# Mutating an antibody Fv against a bacterial HEPN domain protein

The target was a bacterial HEPN domain-containing protein, or possibly one domain of it. Its binding site lay mainly on β-strands, with contributions from loops and helices.

Target sequence: MSGRIDPSWLVFDSVENAEHDRCVDCFSRPDGSLGFEEFRRDVEDGGAWTPVQHYSGLSYKTKDEALLAARKAVVWLAEALERRTR

Starting antibody Fv: VH: QVQLQQSGPRLVRPSQTLSLTCAISGDSVSNQRYVWSWIRQSPSRGLEWLGRTFIFLEVYNDYAVSVKSRITVNPDTSRNQFTLQLNSVTPEDTALYYCARSQGPSPRYAYYFDYWGQGTLVTVSS VL: QSALTQPASVSGSPGQSITISCTGTSSDVRIRYDVSWYQQHPDKAPKVLLYEVSKRPSGVSSRFSGSKSGNTASLTISGLQAEDQADYHCSSSADSRIVVFGGGTKLTVL

A model of the two together, with the target as the first chain:
């Protein structure tokens, strides 16, 4: 289950860190706005994902704006994105 | 009730393009909640995910490295279907081909194939 | 790209429990908490049994259970029945965009 993310929000992209214990999900909301959130999973919780911050309280008009904001907020994301394109 | 119905030729000559179609009923290929994949199965390699398509503002695709240079998967919203094109086939592309649906990308969500087409056995042979 | 490793075959008698393993093959393809299991009878498409290691979709018997320890996921079938004779496949995301499958396991019910 996606935890506390609003079920009406649709994830269209997800990027994991190298250790696979964090991810950033990018999503759209019914009003067309975009957002992102960073999650962490913990072996002690059976691998359940929990949000790291409240980045999902912010809103963006375009994918590029949301991704740029995510790259600034989440330090490992730029490296993870470069691995995808290689 | 969602159903995936496959169609396409079952015999393709080497060096030609393998083309298959997956028609969707009970859902829409443009449904932003879902992702549409092609998967094939052979005795030597088992199940092999080939690629997927989904629509979010525009068409997106992801392809397995092993076929990335030869594959195209396209959605067709007007006919509510999606297609597989695999170029330059060889006998090693002989397999049972499936289309399948899954939820959108995220390790947080149920990332499994809940509906599958009936399968199409494609033989690549002279 | 690395595949997941499964035993080629397992067998059991009716009423017994059997376990099928699925192991990551490299540091980049490791078993995490996104493992799914599929059952495939002859001439049929695969059908999902478990997702996220141990969760069952609606309509799947509780005889099917799953677990994970380190880099290995396991499917356990209890109260083995003749109709359980099938091929079983594990799958995982190597990246949130790329899906990989295990080589498959043929279960024979004796």
């Amino acid at each position: 289950m996606s935890g506390r993310i609003d079920p009406s929000w649709l994830v269209f992209d997800s990027v994991e860190n190298a250790e696979h214990d964090r991810c950033v999900d990018c999503f759209s909301r019914p009003d067309g706005s975009l957002g992102f959130e960073e999650f962490r999973r913990d072996v002690e919780d059976g691998g359940a994902w929990t949000p790291v911050q409240h980045y999902s309280g912010l809103s963006y008009k375009t994918k590029d704006e949301a991704l740029l904001a995510a790259r600034k907020a989440v330090v490992w994301l730029a490296e993870a994105l470069e691995r995808r394109t290689r | 009730q969602v159903q995936l119905q496959q169609s396409g030729p079952r015999l393709v000559r080497p060096s030609q393009t393998l083309s298959l179609t997956c028609a969707i009923s009970g859902d829409s290929v443009s449904n932003q909640r879902y992702v549409w994949s092609w998967i094939r199965q052979s005795p030597s390699r088992g199940l092999e995910w080939l690629g997927r398509t989904f629509i979010f503002l525009e068409v997106y695709n992801d392809y397995a490295v092993s076929v990335k240079s030869r594959i195209t998967v396209n959605p067709d919203t007007s006919r509510n279907q999606f297609t597989l094109q695999l170029n330059s086939v060889t006998p090693e592309d002989t397999a049972l081909y499936y289309c399948a649906r899954s939820q959108g990308p995220s390790p947080r969500y149920a990332y499994y194939f809940d509906y599958w087409g009936q399968g199409t056995l494609v033989t690549v042979s002279s | 790209q690395s595949a997941l490793t499964q035993p080629a075959s397992v067998s059991g008698s009716p009423g017994q429990s059997i376990t099928i393993s699925c192991t990551g093959t490299s540091s980049d393809v490791r078993i995490r908490y996104d493992v799914s299991w599929y059952q495939q009878h002859p001439d049929k498409a695969p059908k999902v049994l478990l997702y996220e290691v141990s969760k069952r979709p609606s309509g799947v018997s509780s005889r099917f259970s799953g677990s994970k320890s380190g880099n290995t996921a396991s499917l356990t079938i209890s109260g083995l029945q003749a109709e359980d004779q099938a091929d079983y496949h594990c799958s995982s995301s190597a990246d949130s965009r790329i899906v990989v499958f295990g080589g498959g396991t043929k279960l024979t019910v004796l």

All structures and binding outcomes here came from computation, not experiment. Residues are numbered sequentially along each chain.

In the starting model, CDR-H3 lay against target Val11, Asp25 and Trp49, CDR-H2 covered target Phe12, and the light chain reached target Ser14 and His20. Each step was compared with the working design, the best variant up to that point.

## Step 1: heavy-chain F54L/light-chain A94T

This pair left predicted affinity about the same and was set aside. Heavy-chain Leu54 rested on target Phe12, which Phe54 had only grazed, while light-chain Thr94 lost alanine's marginal contact with target His20.

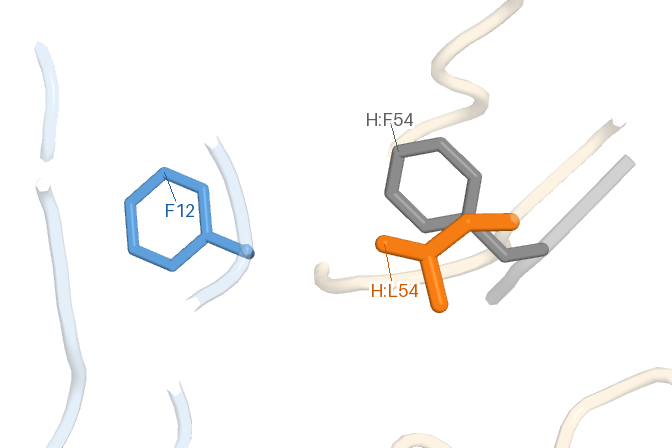
Heavy-chain F54L beside target Phe12, with the old side chain gray, the new one orange and target residues blue. These views use one predicted model apiece and draw its polar contacts as dashes; the description keeps to bonds found in a majority of the models.

## Step 2: light-chain S96T

S96T was computed to be neutral and was not kept. In CDR-L3, Ser96 had hydrogen-bonded to the backbone of target Ser14, whereas threonine made no lasting contact. That bond therefore appeared dispensable.

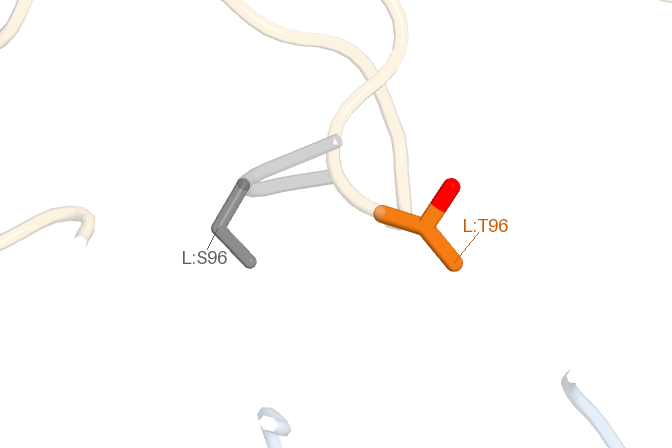
Light-chain S96T, with the old binder overlaid on the new pose and no target residue near enough to draw.

## Step 3: light-chain K55L

Predicted affinity hardly moved with K55L, and lysine stayed. Neither residue at this CDR-L2 position engaged the target consistently, which probably explains why the charge mattered little.

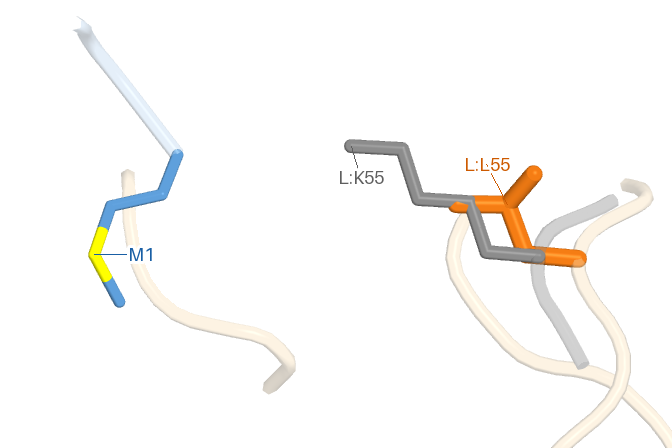
Light-chain K55L with target Met1.

## Step 4: light-chain R32S

R32S made no appreciable difference to predicted affinity and was dropped. Serine lay against target His20 as arginine had, suggesting that this CDR-L1 contact did not require a long, charged side chain.

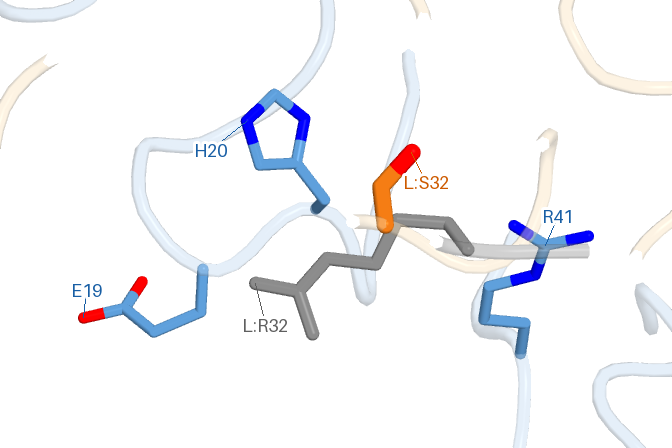
Light-chain R32S with target Glu19, His20 and Arg41.

## Step 5: heavy-chain Y109S

With Y109S, predicted affinity stayed level, so the working design stood. Neither tyrosine nor serine at this CDR-H3 position held a persistent target contact, and the ring seemed to contribute little.

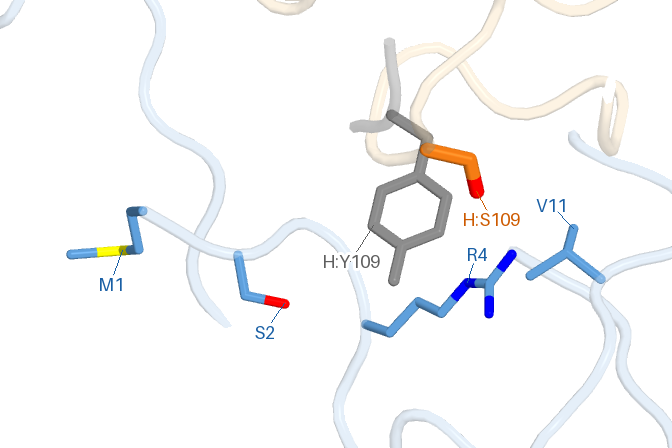
Heavy-chain Y109S with target Met1, Ser2, Arg4 and Val11.

## Step 6: heavy-chain Q32G

Q32G increased predicted affinity and entered the working design. In CDR-H1, Gln32 had brushed target Leu10 and Ser28, and glycine brushed only Leu10. However, neighboring heavy-chain Arg33 gained a hydrogen bond to the backbone of target Pro7. Glycine allows backbone angles that other residues resist, and may have let the loop position that arginine better.

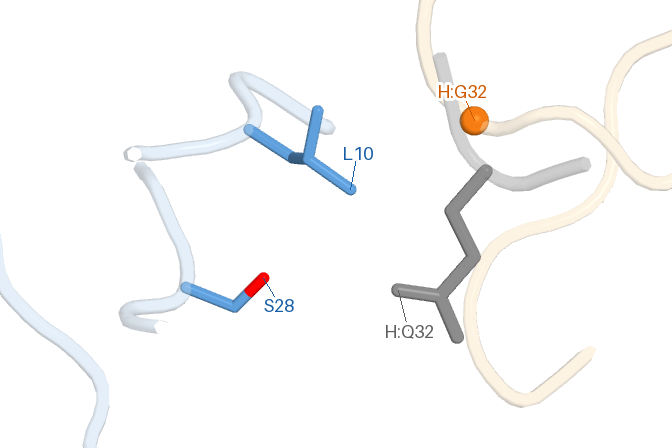
Heavy-chain Q32G with target Leu10 and Ser28.

## Step 7: heavy-chain Y60S/light-chain S93R

Together these mutations were computed to be favorable, and both were carried forward. Heavy-chain Tyr60 had hydrogen-bonded to target Lys63, while Ser60 found no regular partner. Light-chain position 93 had none before or after, and heavy-chain Pro105 lost contact with target Val11. The contacts did not explain the gain, and neither mutation could be credited alone.

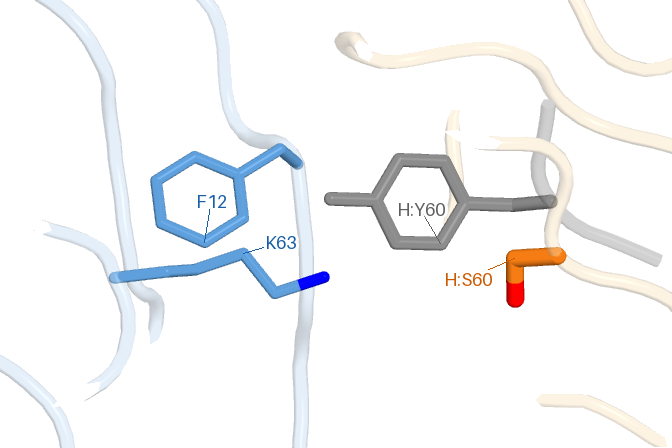
Heavy-chain Y60S with target Phe12 and Lys63.

## Step 8: heavy-chain S106G

Predicted affinity decreased with S106G, so serine was retained. Ser106 in CDR-H3 had sat against target Val11 and hydrogen-bonded to target Asp25; glycine merely skimmed target Ser14. The bond from heavy-chain Arg33 to target Pro7 also disappeared. A small hydroxyl is a good partner for a carboxylate, and its removal plausibly contributed to the decline.

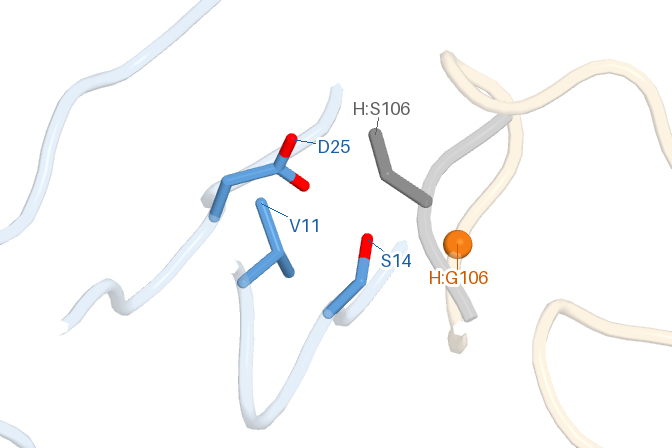
Heavy-chain S106G with target Val11, Ser14 and Asp25.

## Step 9: light-chain R97W

R97W left predicted affinity essentially unchanged and was not adopted. Arg97 had touched target Arg84 despite their shared positive charge, whereas tryptophan lay against target Asp13. Light-chain Ser96 gained a hydrogen bond to target Glu16, but light-chain Asp95 approached that same acidic residue. Relief of one repulsion may have been offset by another.

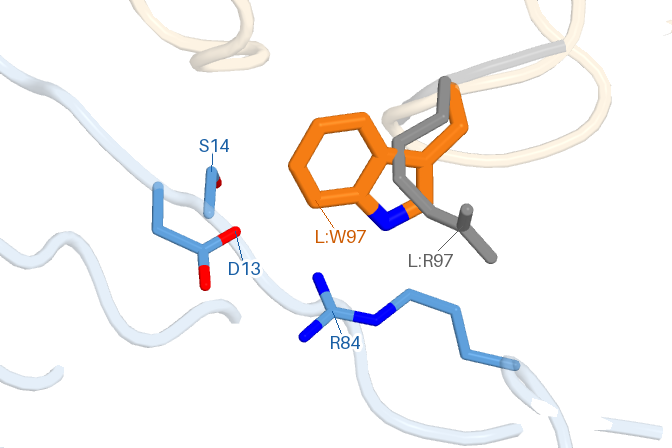
Light-chain R97W with target Asp13, Ser14 and Arg84.

## Step 10: heavy-chain R108M

R108M was computed to be unfavorable and was rejected. Arg108 had formed a salt bridge with target Asp25 while lying against target Phe39 and Trp49. Methionine kept none of these interactions, and new contacts elsewhere did not compensate. Arginine probably suited this patch because its flat, charged guanidinium group can engage both carboxylates and aromatic rings.

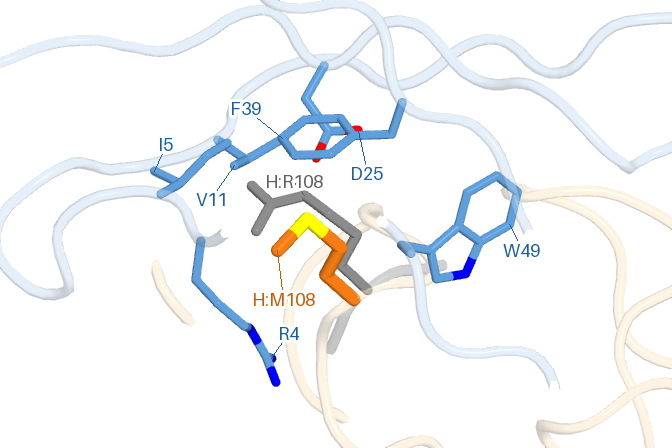
Heavy-chain R108M with target residues including Asp25, Phe39 and Trp49.

## Step 11: light-chain S96N

The computed effect of S96N was negligible, and serine remained. Asparagine preserved the hydrogen bond to the target Ser14 backbone, while its packing moved from target Glu16 to Ser14. Taken with step 2, this suggested tolerance for small polar residues, with or without the bond.

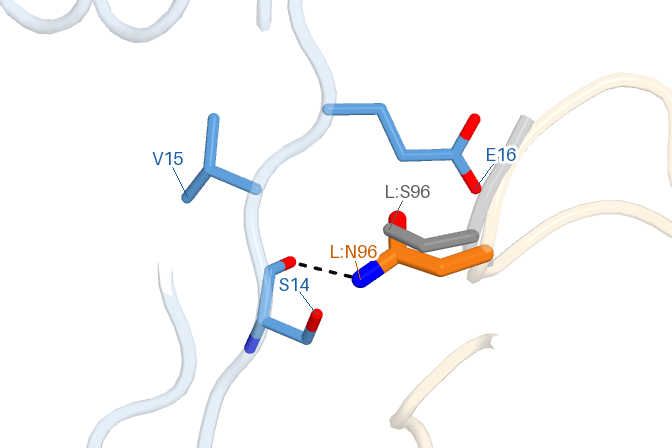
Light-chain S96N with target Ser14, Val15 and Glu16.

## Step 12: heavy-chain F54K/light-chain R32I

Predicted affinity held steady with this pair, which was not kept. Heavy-chain Lys54 contacted target Phe12 as phenylalanine had, presumably through its methylene groups. Light-chain Ile32 gave up only arginine's faint contact with target Glu19.

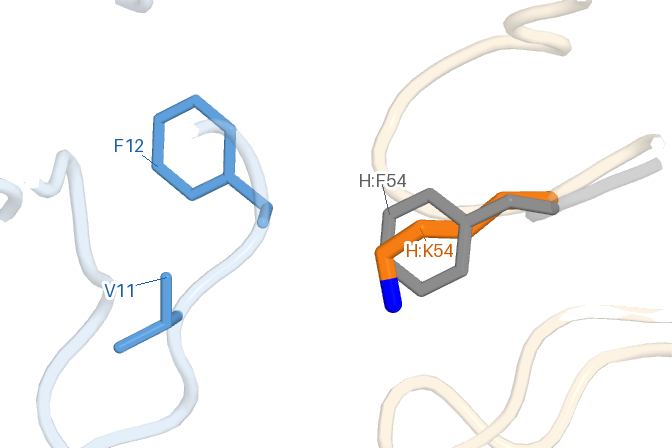
Heavy-chain F54K with target Val11 and Phe12.

## Step 13: light-chain R97Q

R97Q was neutral in the predictions, leaving the working design intact. Glutamine removed the like-charge pairing with target Arg84 but also the packing against it, and light-chain Ser96 lost its bond to target Ser14. As in step 9, removing an apparent repulsion brought no net benefit.

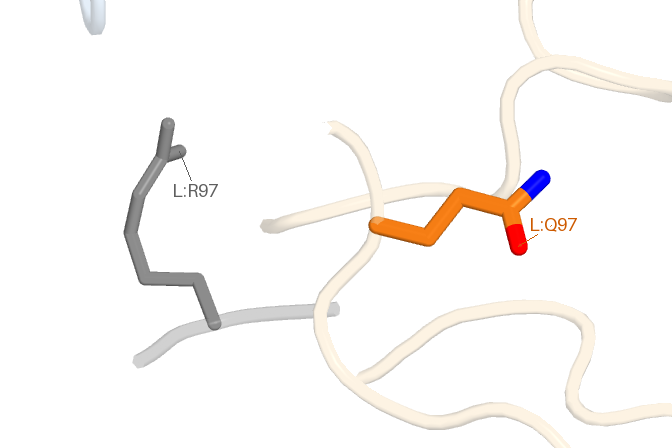
Light-chain R97Q, with the old binder overlaid on the new pose and no target residue within drawing range.

## Step 14: heavy-chain P105R

P105R decreased predicted affinity and was discarded. Proline had touched target Asp13; arginine reached target Ser14 and Trp49 and formed a salt bridge with Asp25. The pose shifted, and although other contacts formed, heavy-chain Ser106 lost its bond to target Asp25. Heavy-chain Phe54 and Pro107 also parted from target Phe12 and Glu16, respectively. The new salt bridge apparently displaced a better arrangement, perhaps one supported by proline's rigidity.

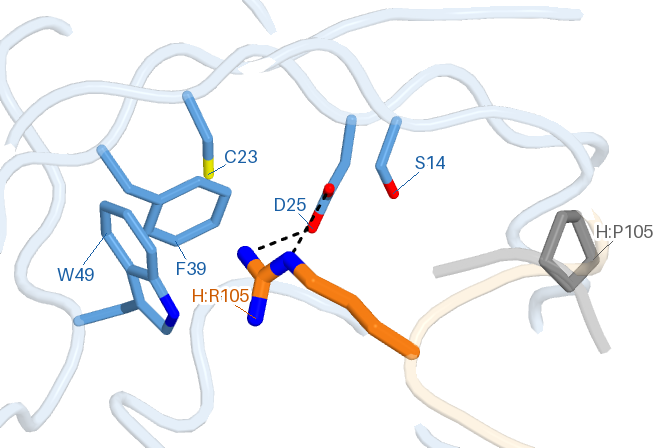
Heavy-chain P105R, with the old binder overlaid on the new pose, among target Ser14, Cys23, Asp25, Phe39 and Trp49.

## Step 15: heavy-chain R33Y/F54K

This combination was computed to be unfavorable, and neither mutation was retained. Tyr33 still met target Leu10 but lacked arginine's hydrogen bonds to the backbone of target Pro7 and Ser8. Lys54 stayed against target Phe12, while light-chain Ser96 lost its bond to target Ser14. Because F54K had been tolerated in step 12, R33Y was the likelier cause, although it was not tested alone.

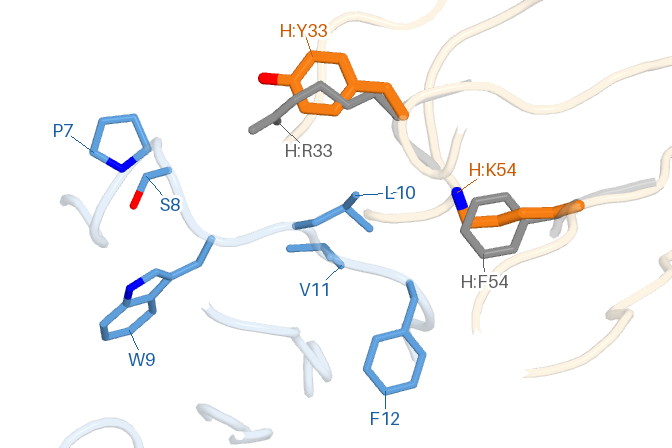
Heavy-chain R33Y/F54K with target residues Pro7 through Phe12.

## Step 16: heavy-chain F56V

Predicted affinity increased with F56V, which joined the working design. Phe56 in CDR-H2 had contacted target Leu10, Phe12, Ser28 and Lys63, whereas valine settled against Leu10, Val11 and Phe12. Adjacent heavy-chain Leu57 gained contacts with target Phe12, Ser28 and Leu34. The smaller side chain probably made room for its neighbor, letting two aliphatic residues share this largely hydrophobic surface.

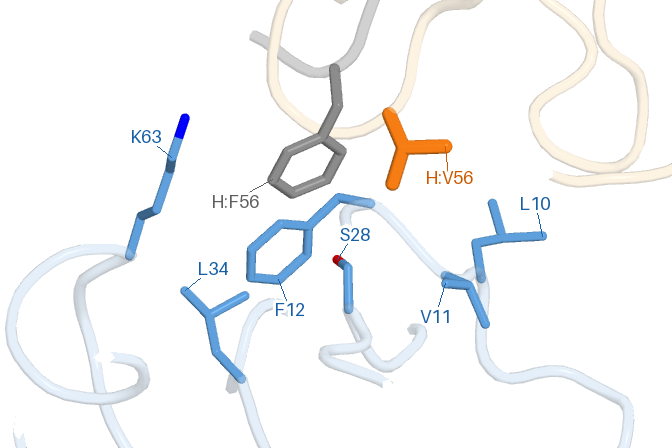
Heavy-chain F56V with target Leu10, Val11, Phe12, Ser28, Leu34 and Lys63.

## Heavy-chain Q32G/F56V/Y60S with light-chain S93R

The variant from step 16 ranked highest, with predicted affinity far above that of the start and a confidently modelled interface.

Final sequence: VH: QVQLQQSGPRLVRPSQTLSLTCAISGDSVSNGRYVWSWIRQSPSRGLEWLGRTFIVLEVSNDYAVSVKSRITVNPDTSRNQFTLQLNSVTPEDTALYYCARSQGPSPRYAYYFDYWGQGTLVTVSS VL: QSALTQPASVSGSPGQSITISCTGTSSDVRIRYDVSWYQQHPDKAPKVLLYEVSKRPSGVSSRFSGSKSGNTASLTISGLQAEDQADYHCSSRADSRIVVFGGGTKLTVL

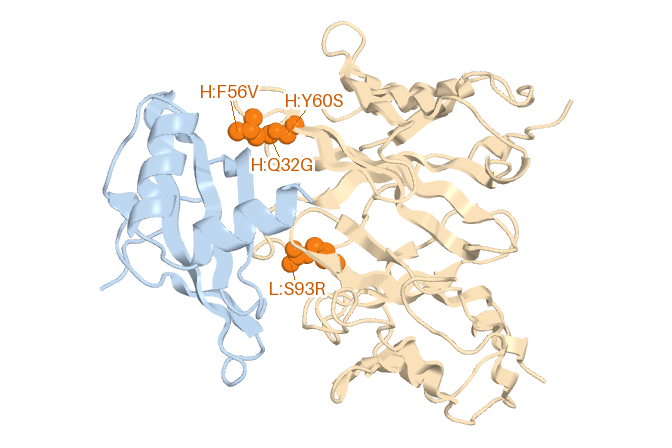
The final complex, with the target pale blue, the binder pale orange and side chains differing from the start as orange spheres.

## What this target wanted from a binder

The predictions favored a CDR-H3 organized around target Asp25: a small hydrogen-bonding serine at heavy-chain 106 and an arginine at 108 that also met target Phe39 and Trp49. Proline was preferred to arginine at heavy-chain 105. Heavy-chain Pro107 lay against target Trp49, and heavy-chain Glu58 paired with target Lys63, but neither was varied.

Over target Leu10, Phe12 and Leu34, the models favored compact hydrophobic packing by heavy-chain Val56 and Leu57. They also favored heavy-chain Gly32 beside an Arg33 able to bond to the target backbone. Heavy-chain Ser60 and light-chain Arg93 were supported only as a pair.

Heavy-chain positions 54 and 109 and light-chain positions 32, 55, 94, 96 and 97 tolerated the substitutions tried. The predictions argued against removing the partners of target Asp25, crowding them with another arginine and, less certainly, giving up the hydrogen bonds of heavy-chain Arg33.